Engineer: Which surface of the target does the binder cover? The target is the UPF0102 protein A2218_11480, from unclassified Elusimicrobiota, and the binder is a 70-residue minibinder.

Target sequence: MSSSDLGRLAEDKAAEYLKTLGYKILDLRWGCPLGELDIVASEGGTMVFVEVRSRSSSSYGFPSETVTKKKQAKVIKAALSYLKAKNLKPEELRFDVIGFTGGAGEPEHIINAFEAGGYTF

Starting binder: QIDSFTVTFRGKTIKLSKSNRLREITVPKPGSDELESWLVLADFDDDTDTATVYFIGDDGTVLKEIVELQ

A model of the two together, with the target as the first chain:
């Protein structure tokens, strides 16, 4: 199984997990020239962009550790492009991280893992 | 350190800053009463004293301009 296949598996697992929590899944693996969005979801009117991370069980540390500032910027720009392309103006945005350790078990879900920075209206 | 600058897009002057990195501009579609809008956003790179400006249109078009900050 290639690394891209493992990433898709983790994203699919994360999406299913979110559905069990009552989230609506709006898109999976949405891409644009500015970056990629793993999961686009909504929770109670809040638009939620979810970055999915995974690592082998042999690693020390958590796969849901802080997304780098550079990756955060790419995700924020991709999210703005998504909203523009879909003509959406949600009142609230949120950026979450879901991480998996190994191939099984419950994911680690960090709600509001990073902020949009100076990209809010 | 430079924290703001201007760019011109289709004749409009747009000010962006580290605290206000996102603007929306609205123009009429050619030959129509309908408006179209563009997002204008900036990434600052303090290591190179530049900002990258992205223009995102209604159809998903992305244009890019690099600005050297004095």
């Amino acid at each position: 199984m290639s690394s891209s296949d493992l990433g898709r598996l983790a994203e699919d697992k994360a999406a299913e997990y979110l559905k069990t929590l009552g989230y609506k899944i709006l898109d999976l693996r949405w891409g644009c020239p500015l970056g990629e969005l793993d999961i686009v979801a909504s929770e109670g009117g809040t638009m939620v962009f979810v970055e999915v991370r995974s690592r082998s069980s042999s690693s020390y540390g958590f796969p849901s550790e802080t997304v780098t500032k550079k990756k955060q910027a790419k995700v924020i720009k991709a999210a703005l492009s998504y909203l523009k392309a879909k003509n959406l103006k949600p009142e609230e945005l949120r950026f979450d991280v879901i991480g998996f350790t190994g191939g099984a078990g419950e994911p680690e879900h960090i709600i509001n893992a990073f902020e949009a920075g100076g990209y809010t209206f | 350190q430079i924290d703001s600058f201007t760019v011109t897009f289709r004749g409009k002057t747009i000010k962006l800053s580290k605290s206000n990195r996102l603007r929306e501009i609205t123009v009429p579609k050619p030959g129509s009463d309908e408006l179209e809008s563009w997002l204008v956003l900036a990434d600052f790179d303090d290591d190179t004293d530049t900002a990258t400006v992205y223009f995102i249109g209604d159809d998903g078009t992305v244009l890019k301009e690099i600005v050297e900050l004095q």

Analyst: It covers a helical face bearing the target's Lys77, Leu80, Ser81 and Lys84, plus loops carrying Pro33 and Leu34, and Gly118 through Phe121. The binder's strands offer Leu22, Leu39, Leu41, Tyr54, Ile56 and Val62 for packing, while its Glu24, Asp43 and Asp58 pair with target lysines. None of these binders has been made or assayed, so all structures and outcomes here are computed.

Engineer: The first round changes the binder's Arg21 to Phe and Asp58 to Asn, both in loops. What happens?

Analyst: The pair is predicted to be helpful and becomes the running best. Phe21 still lies against the target's Gly118, but loses arginine's backbone hydrogen bond to it and the packing on Tyr119. Binder Ala42 loses its backbone bond to Tyr119 too. Asn58 replaces a salt bridge to the target's Lys84 with a hydrogen bond. These contacts don't explain the gain.

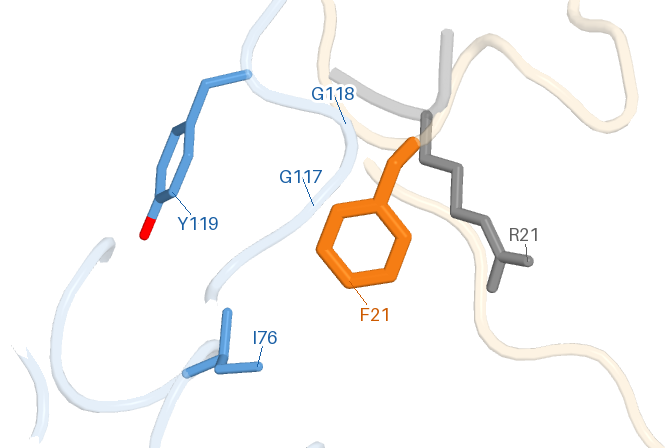
Arg21 to Phe near the target's Gly118 and Tyr119, with the old side chain gray, the new one orange and target residues blue. Here and below, any dashes link polar atoms that lie close in one sampled model; the text follows the consensus of the predictions, so the two can differ.

Engineer: What about Arg23 to Asn with Gly57 to Ala?

Analyst: That is expected to reduce affinity sharply, and no reliable bound arrangement emerges. Both sit in strands, where Arg23 had no lasting target contact and Gly57 only grazed the target's Lys84. The edits may disturb the binder's own sheet, but that is an inference.

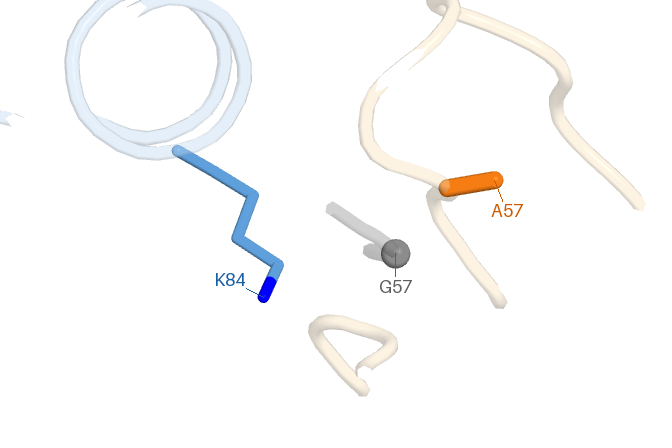
Gly57 to Ala beside the target's Lys84.

Engineer: And Ile14 to Val with Phe21 to Leu?

Analyst: Together they are expected to enhance affinity, and both carry forward. Leu21 recovers the backbone bond to the target's Gly118 and the packing on Tyr119. Binder Ala42 bonds to Tyr119 again, and Leu22 now reaches the target's Thr120. Strand position 14 stays off the interface, so a better fit of leucine is the plausible, though unproven, cause.

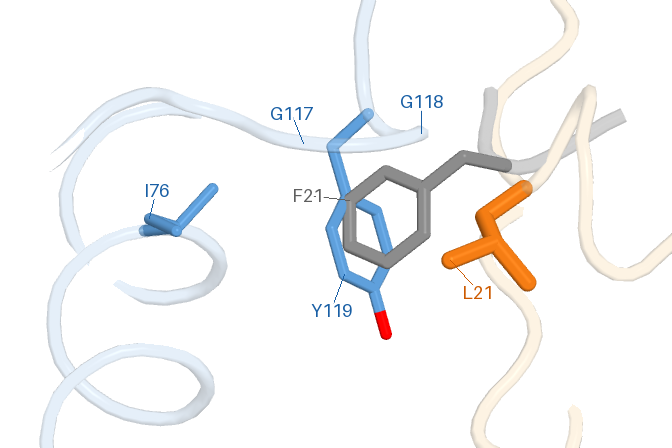
Phe21 to Leu by the target's Gly118 and Tyr119.

Engineer: How does Leu21 to Gln with Tyr54 to Leu compare?

Analyst: It is predicted to be harmful. Gln21 keeps leucine's contacts, while strand residue 54 holds the target's Leu34 but no longer reaches Lys77. Binder Asp43 gains a hydrogen bond to the target's Tyr119, but Ala42 loses its own, and Leu41 leaves the target's Leu80. Reduced nonpolar packing could be the cost.

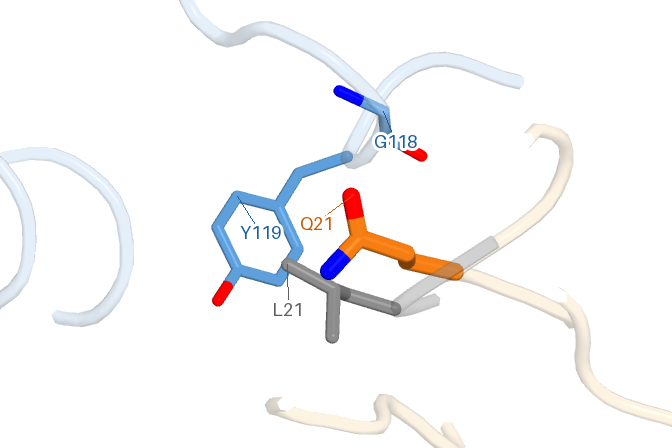
Leu21 to Gln, shown with the target's Gly118 and Tyr119.

Engineer: Suppose Thr6 goes to Tyr and Gly57 to Ser?

Analyst: Expect reduced affinity. Position 6, in the first strand, makes no lasting target contact either way, and Ser57 merely brushes the target's Lys84, as glycine did. The contacts offer no explanation.

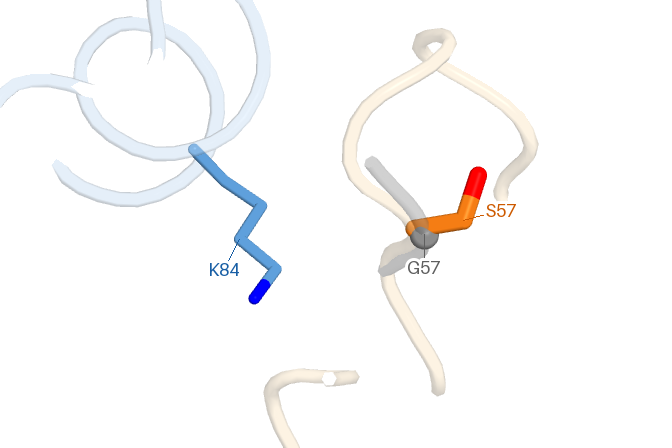
Gly57 to Ser near the target's Lys84.

Engineer: What does Ile56 to Arg do alone?

Analyst: It is predicted to be very harmful, leaving the binder without a dependable placement. From its strand, Ile56 packed against the target's Leu34, Ser81 and Lys84. A long, positive side chain probably fits poorly in that space beside a lysine.

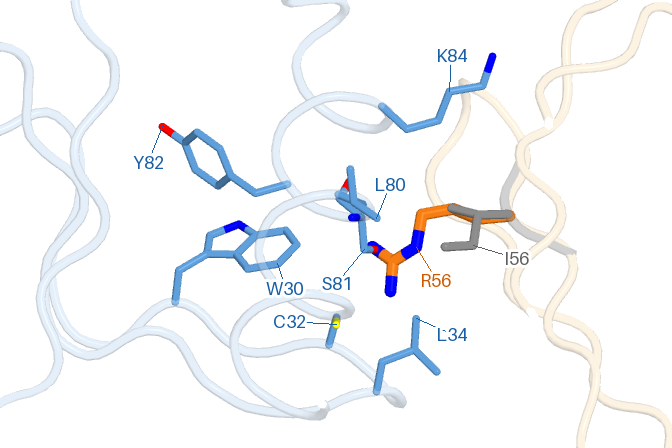
Ile56 to Arg, overlaid on the earlier design's pose, near the target's Leu34, Ser81 and Lys84.

Engineer: And Ile56 to Val?

Analyst: This edit is predicted to be helpful and joins the running best. Val56 stays against the target's Ser81 and Lys84 while giving up Leu34, and binder Leu41 loses touch with the target's Leu80. Valine keeps isoleucine's strand-friendly branching with one carbon fewer, so it may sit more comfortably against the helix.

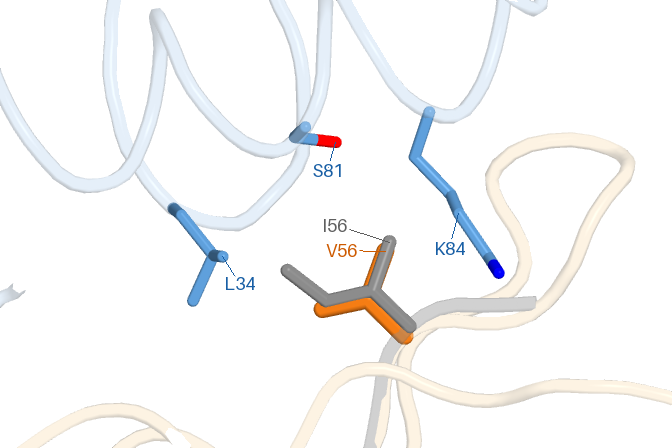
Ile56 to Val among the target's Leu34, Ser81 and Lys84.

Engineer: Where do Leu21 to Gly and Ser37 to Thr lead?

Analyst: To a large expected reduction in affinity. Thr37, in a strand, preserves serine's hydrogen bonding to the target's Lys84. Gly21 hardly reaches Gly118 or Tyr119 and loses the backbone bond, while binder Leu22 and Leu41 let go of the target's Thr120 and Lys77, respectively. A looser loop without leucine's packing is the likelier culprit.

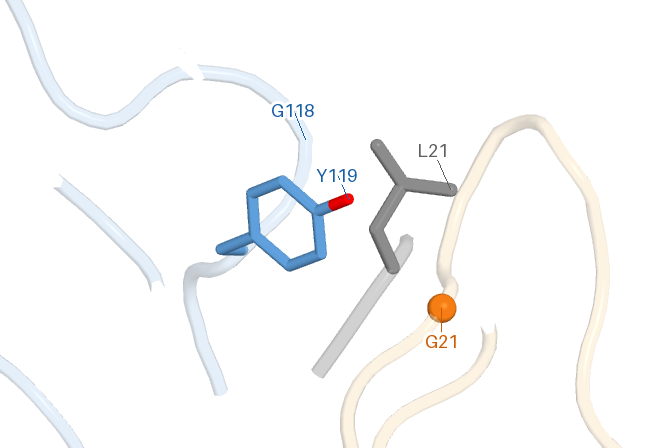
Leu21 to Gly opposite the target's Gly118 and Tyr119.

Engineer: What if those positions change as Leu21 to Asn and Ser37 to Tyr?

Analyst: That is predicted to be severely harmful, with no trustworthy model of the complex. Asparagine is more polar than the leucine that lay on the target's Tyr119, and tyrosine may be too bulky where serine bonded to Lys84. Either could be responsible.

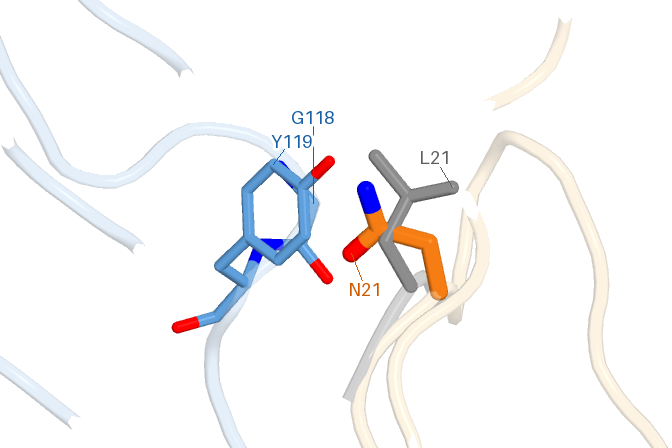
Leu21 to Asn, superimposed on the earlier design's pose, by the target's Gly118 and Tyr119.

Engineer: How about Ala42 to Glu with Asn58 to Asp?

Analyst: Affinity is expected to be greatly reduced. Yet strand residue 42 keeps its backbone bond to the target's Tyr119, and Asp58 restores the salt bridge to Lys84. Added negative charge may be costly on an already acidic binder, though the contacts don't show why.

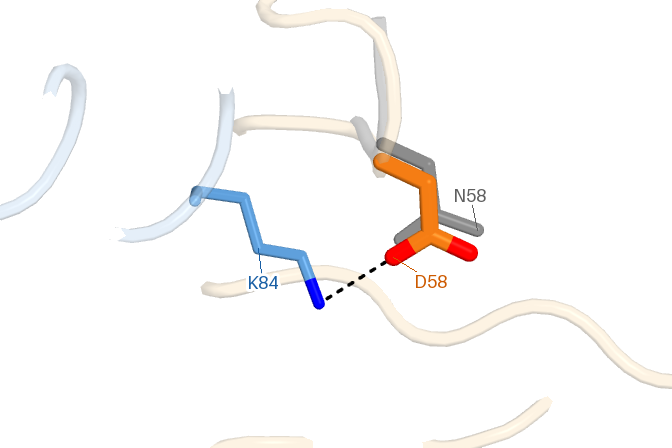
Asn58 to Asp next to the target's Lys84.

Engineer: And Leu21 to Arg with Val56 to Ile?

Analyst: Returning to these starting residues is predicted to be strongly harmful. Arg21 matches leucine's contacts, and Ile56 even regains the target's Leu34. The result agrees with the earlier preference for valine, and shows that more contact need not mean a better design.

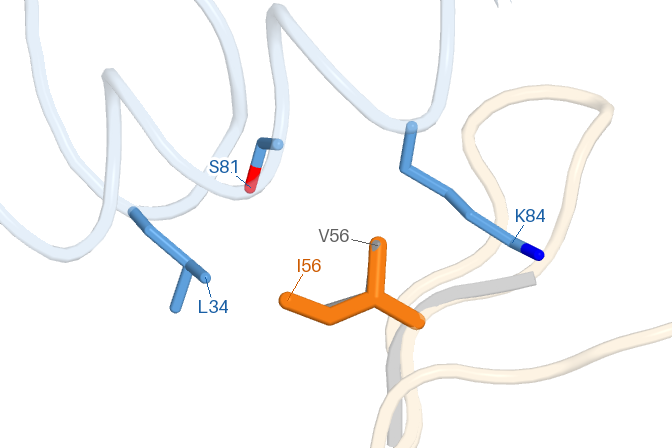
Val56 to Ile with the target's Leu34, Ser81 and Lys84.

Engineer: What comes of Glu24 to Asn and Leu41 to Val?

Analyst: They are expected to reduce affinity drastically, and the binder's placement becomes uncertain. In the strands, Glu24 formed a salt bridge with the target's Lys84, and Leu41 rested on Lys77 and Tyr119. One edit removes charge and the other shortens reach, and their effects can't be separated.

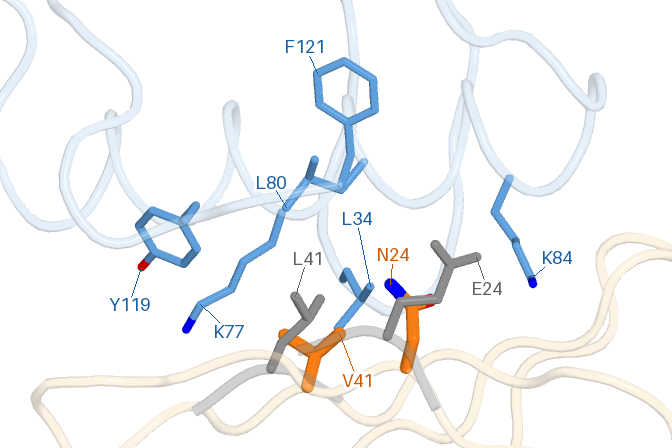
Leu41 to Val and Glu24 to Asn facing the target's Lys77, Lys84 and Tyr119.

Engineer: How do Lys18 to Gly and Tyr54 to Phe fare?

Analyst: The prediction is that they are harmful. Loop position 18 only skims the target's Gly118 before and after. Phe54 touches the target's Leu34 and Lys77, whereas tyrosine in the running best touches just Leu34. Extra loop flexibility or the missing hydroxyl might matter, but the contacts leave the loss unexplained.

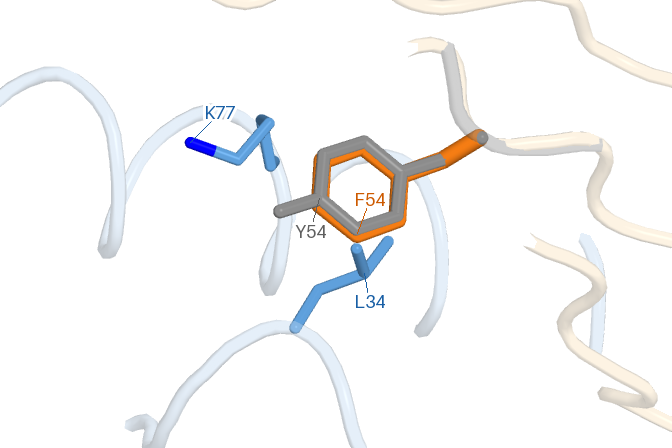
Tyr54 to Phe near the target's Leu34 and Lys77.

Engineer: What about Leu22 to Tyr by itself?

Analyst: It is expected to reduce affinity substantially. This strand position still meets the target's Leu80, Tyr119, Thr120 and Phe121, and binder Leu41 picks up Leu80. However, binder Val56 comes away from the target's Ser81 and Lys84, suggesting that the larger ring shifts how the sheet sits on the helix.

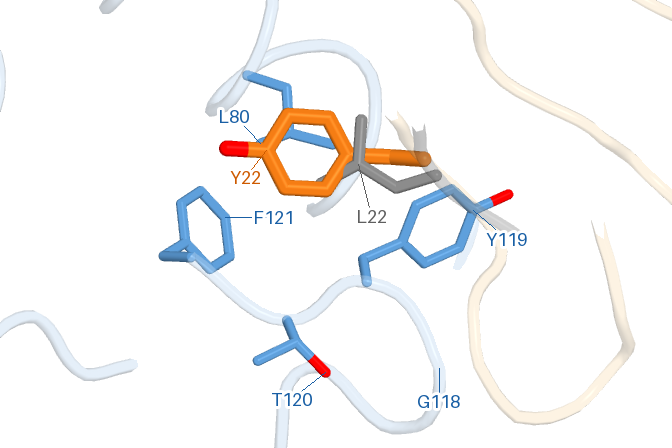
Leu22 to Tyr among the target's Leu80, Tyr119, Thr120 and Phe121.

Engineer: And Leu39 to Ala with Asp43 to Leu?

Analyst: This round is predicted to be highly harmful, and yields no credible binding geometry. Leu39 nestled against the target's Leu80, Lys84 and Phe121. Asp43, on the same strand, made a salt bridge to Lys77 and a hydrogen bond to Tyr119. Alanine probably leaves a gap, and leucine cannot make aspartate's polar bonds.

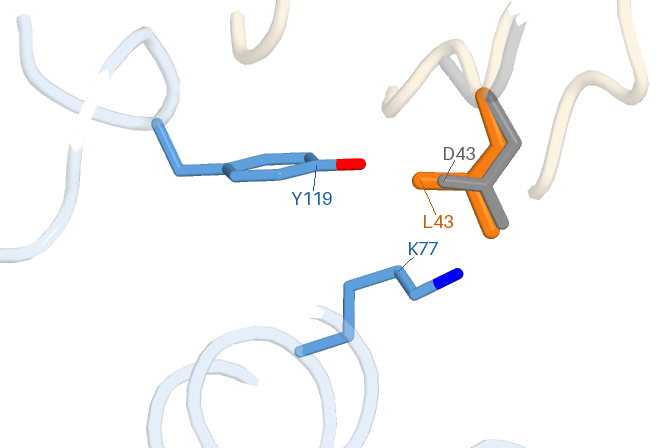
Asp43 to Leu, placed on the earlier design's pose, beside the target's Lys77 and Tyr119.

Engineer: What happens with just Leu39 to Ile?

Analyst: That edit is expected to reduce affinity. Ile39 retains the target's Leu80 and Lys84 but misses Phe121. Isoleucine branches closer to the backbone, so shape appears to matter even at equal size.

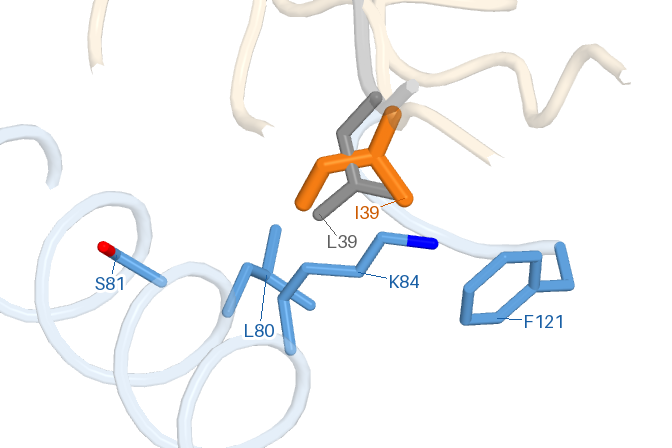
Leu39 to Ile by the target's Leu80, Lys84 and Phe121.

Engineer: How about Leu21 to Val with Leu22 to Ile?

Analyst: They are predicted to be very harmful. Val21 keeps the target's Tyr119 but loses Gly118, backbone bond included, and Ile22 loses Thr120. Binder Ser37 drops its backbone bond to the target's Lys84, and Leu41 and Ala42 both release Tyr119. Branching near the backbone may distort this stretch and unseat the sheet.

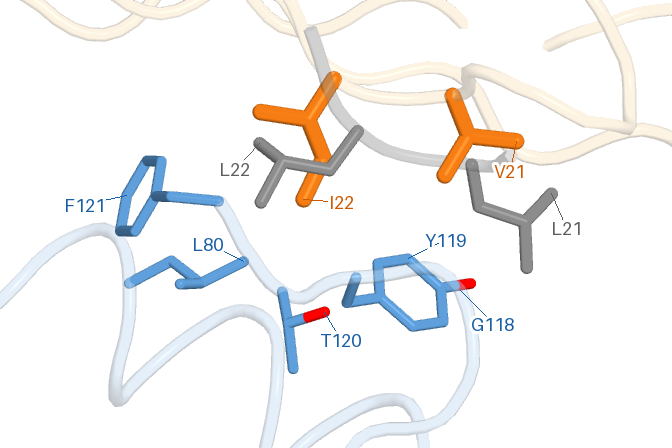
Leu22 to Ile and Leu21 to Val along the target's Gly118 to Phe121, with Leu80.

Engineer: And Lys18 to Tyr with Leu21 to Ile?

Analyst: A large reduction in affinity is expected. Tyr18 loses lysine's faint contact with the target's Gly118. Like valine, Ile21 holds only Tyr119, and binder Leu41 and Ala42 again release that residue. The repeated pattern points toward the branching at 21, though neither round isolates it.

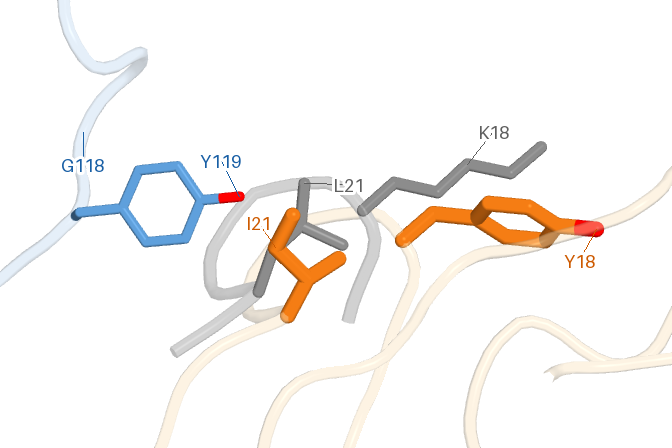
Leu21 to Ile and Lys18 to Tyr near the target's Gly118 and Tyr119.

Engineer: What does Leu41 to Lys do?

Analyst: It is predicted to be severely harmful, with no convincing bound position. Leucine lay against the target's Lys77 and Tyr119. Lysine would likely bury a positive charge next to another.

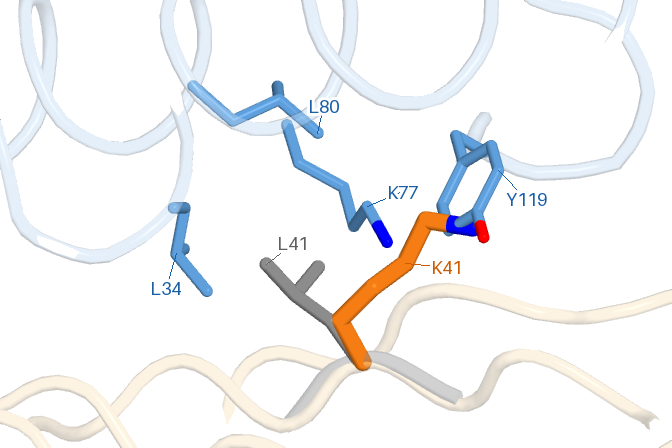
Leu41 to Lys, laid over the earlier design's pose, near the target's Lys77, Leu80 and Tyr119.

Engineer: Which design is best overall?

Analyst: The one from round seven, carrying Ile14 to Val, Arg21 to Leu, Ile56 to Val and Asp58 to Asn. It is expected to enhance affinity greatly over the start, and its interface is modelled with confidence.

Final binder: QIDSFTVTFRGKTVKLSKSNLLREITVPKPGSDELESWLVLADFDDDTDTATVYFVGNDGTVLKEIVELQ

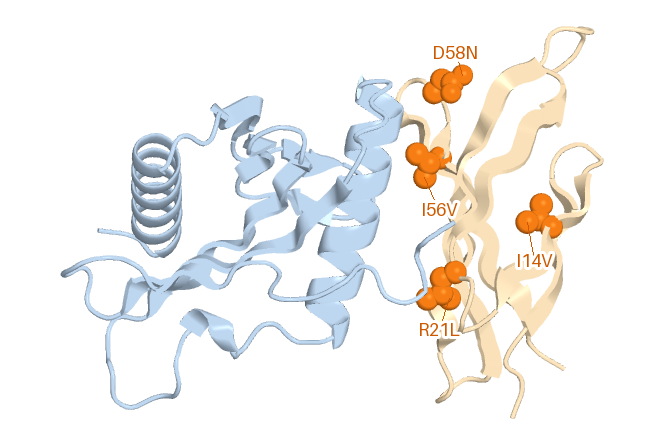
The final complex, with the target pale blue, the binder pale orange and side chains that differ from the start as orange spheres.

Engineer: So what does this target want from a binder?

Analyst: The predictions favor leucines at binder positions 22, 39 and 41, covering the target's Leu80, Tyr119 and Phe121, and a small valine at 56 against Ser81 and Lys84. With less certainty, because their edits came in pairs, they favor Leu21 along the target's Gly118 and Tyr119, Tyr54 on Leu34, Asp43 at Lys77, and Glu24, Ser37 and neutral Asn58 around Lys84.

They disfavor positive charge at 41 or 56, tyrosine at 22 and isoleucine at 39. More tentatively, they argue against glycine, valine or isoleucine at 21, glutamate at 42, and replacing Gly57.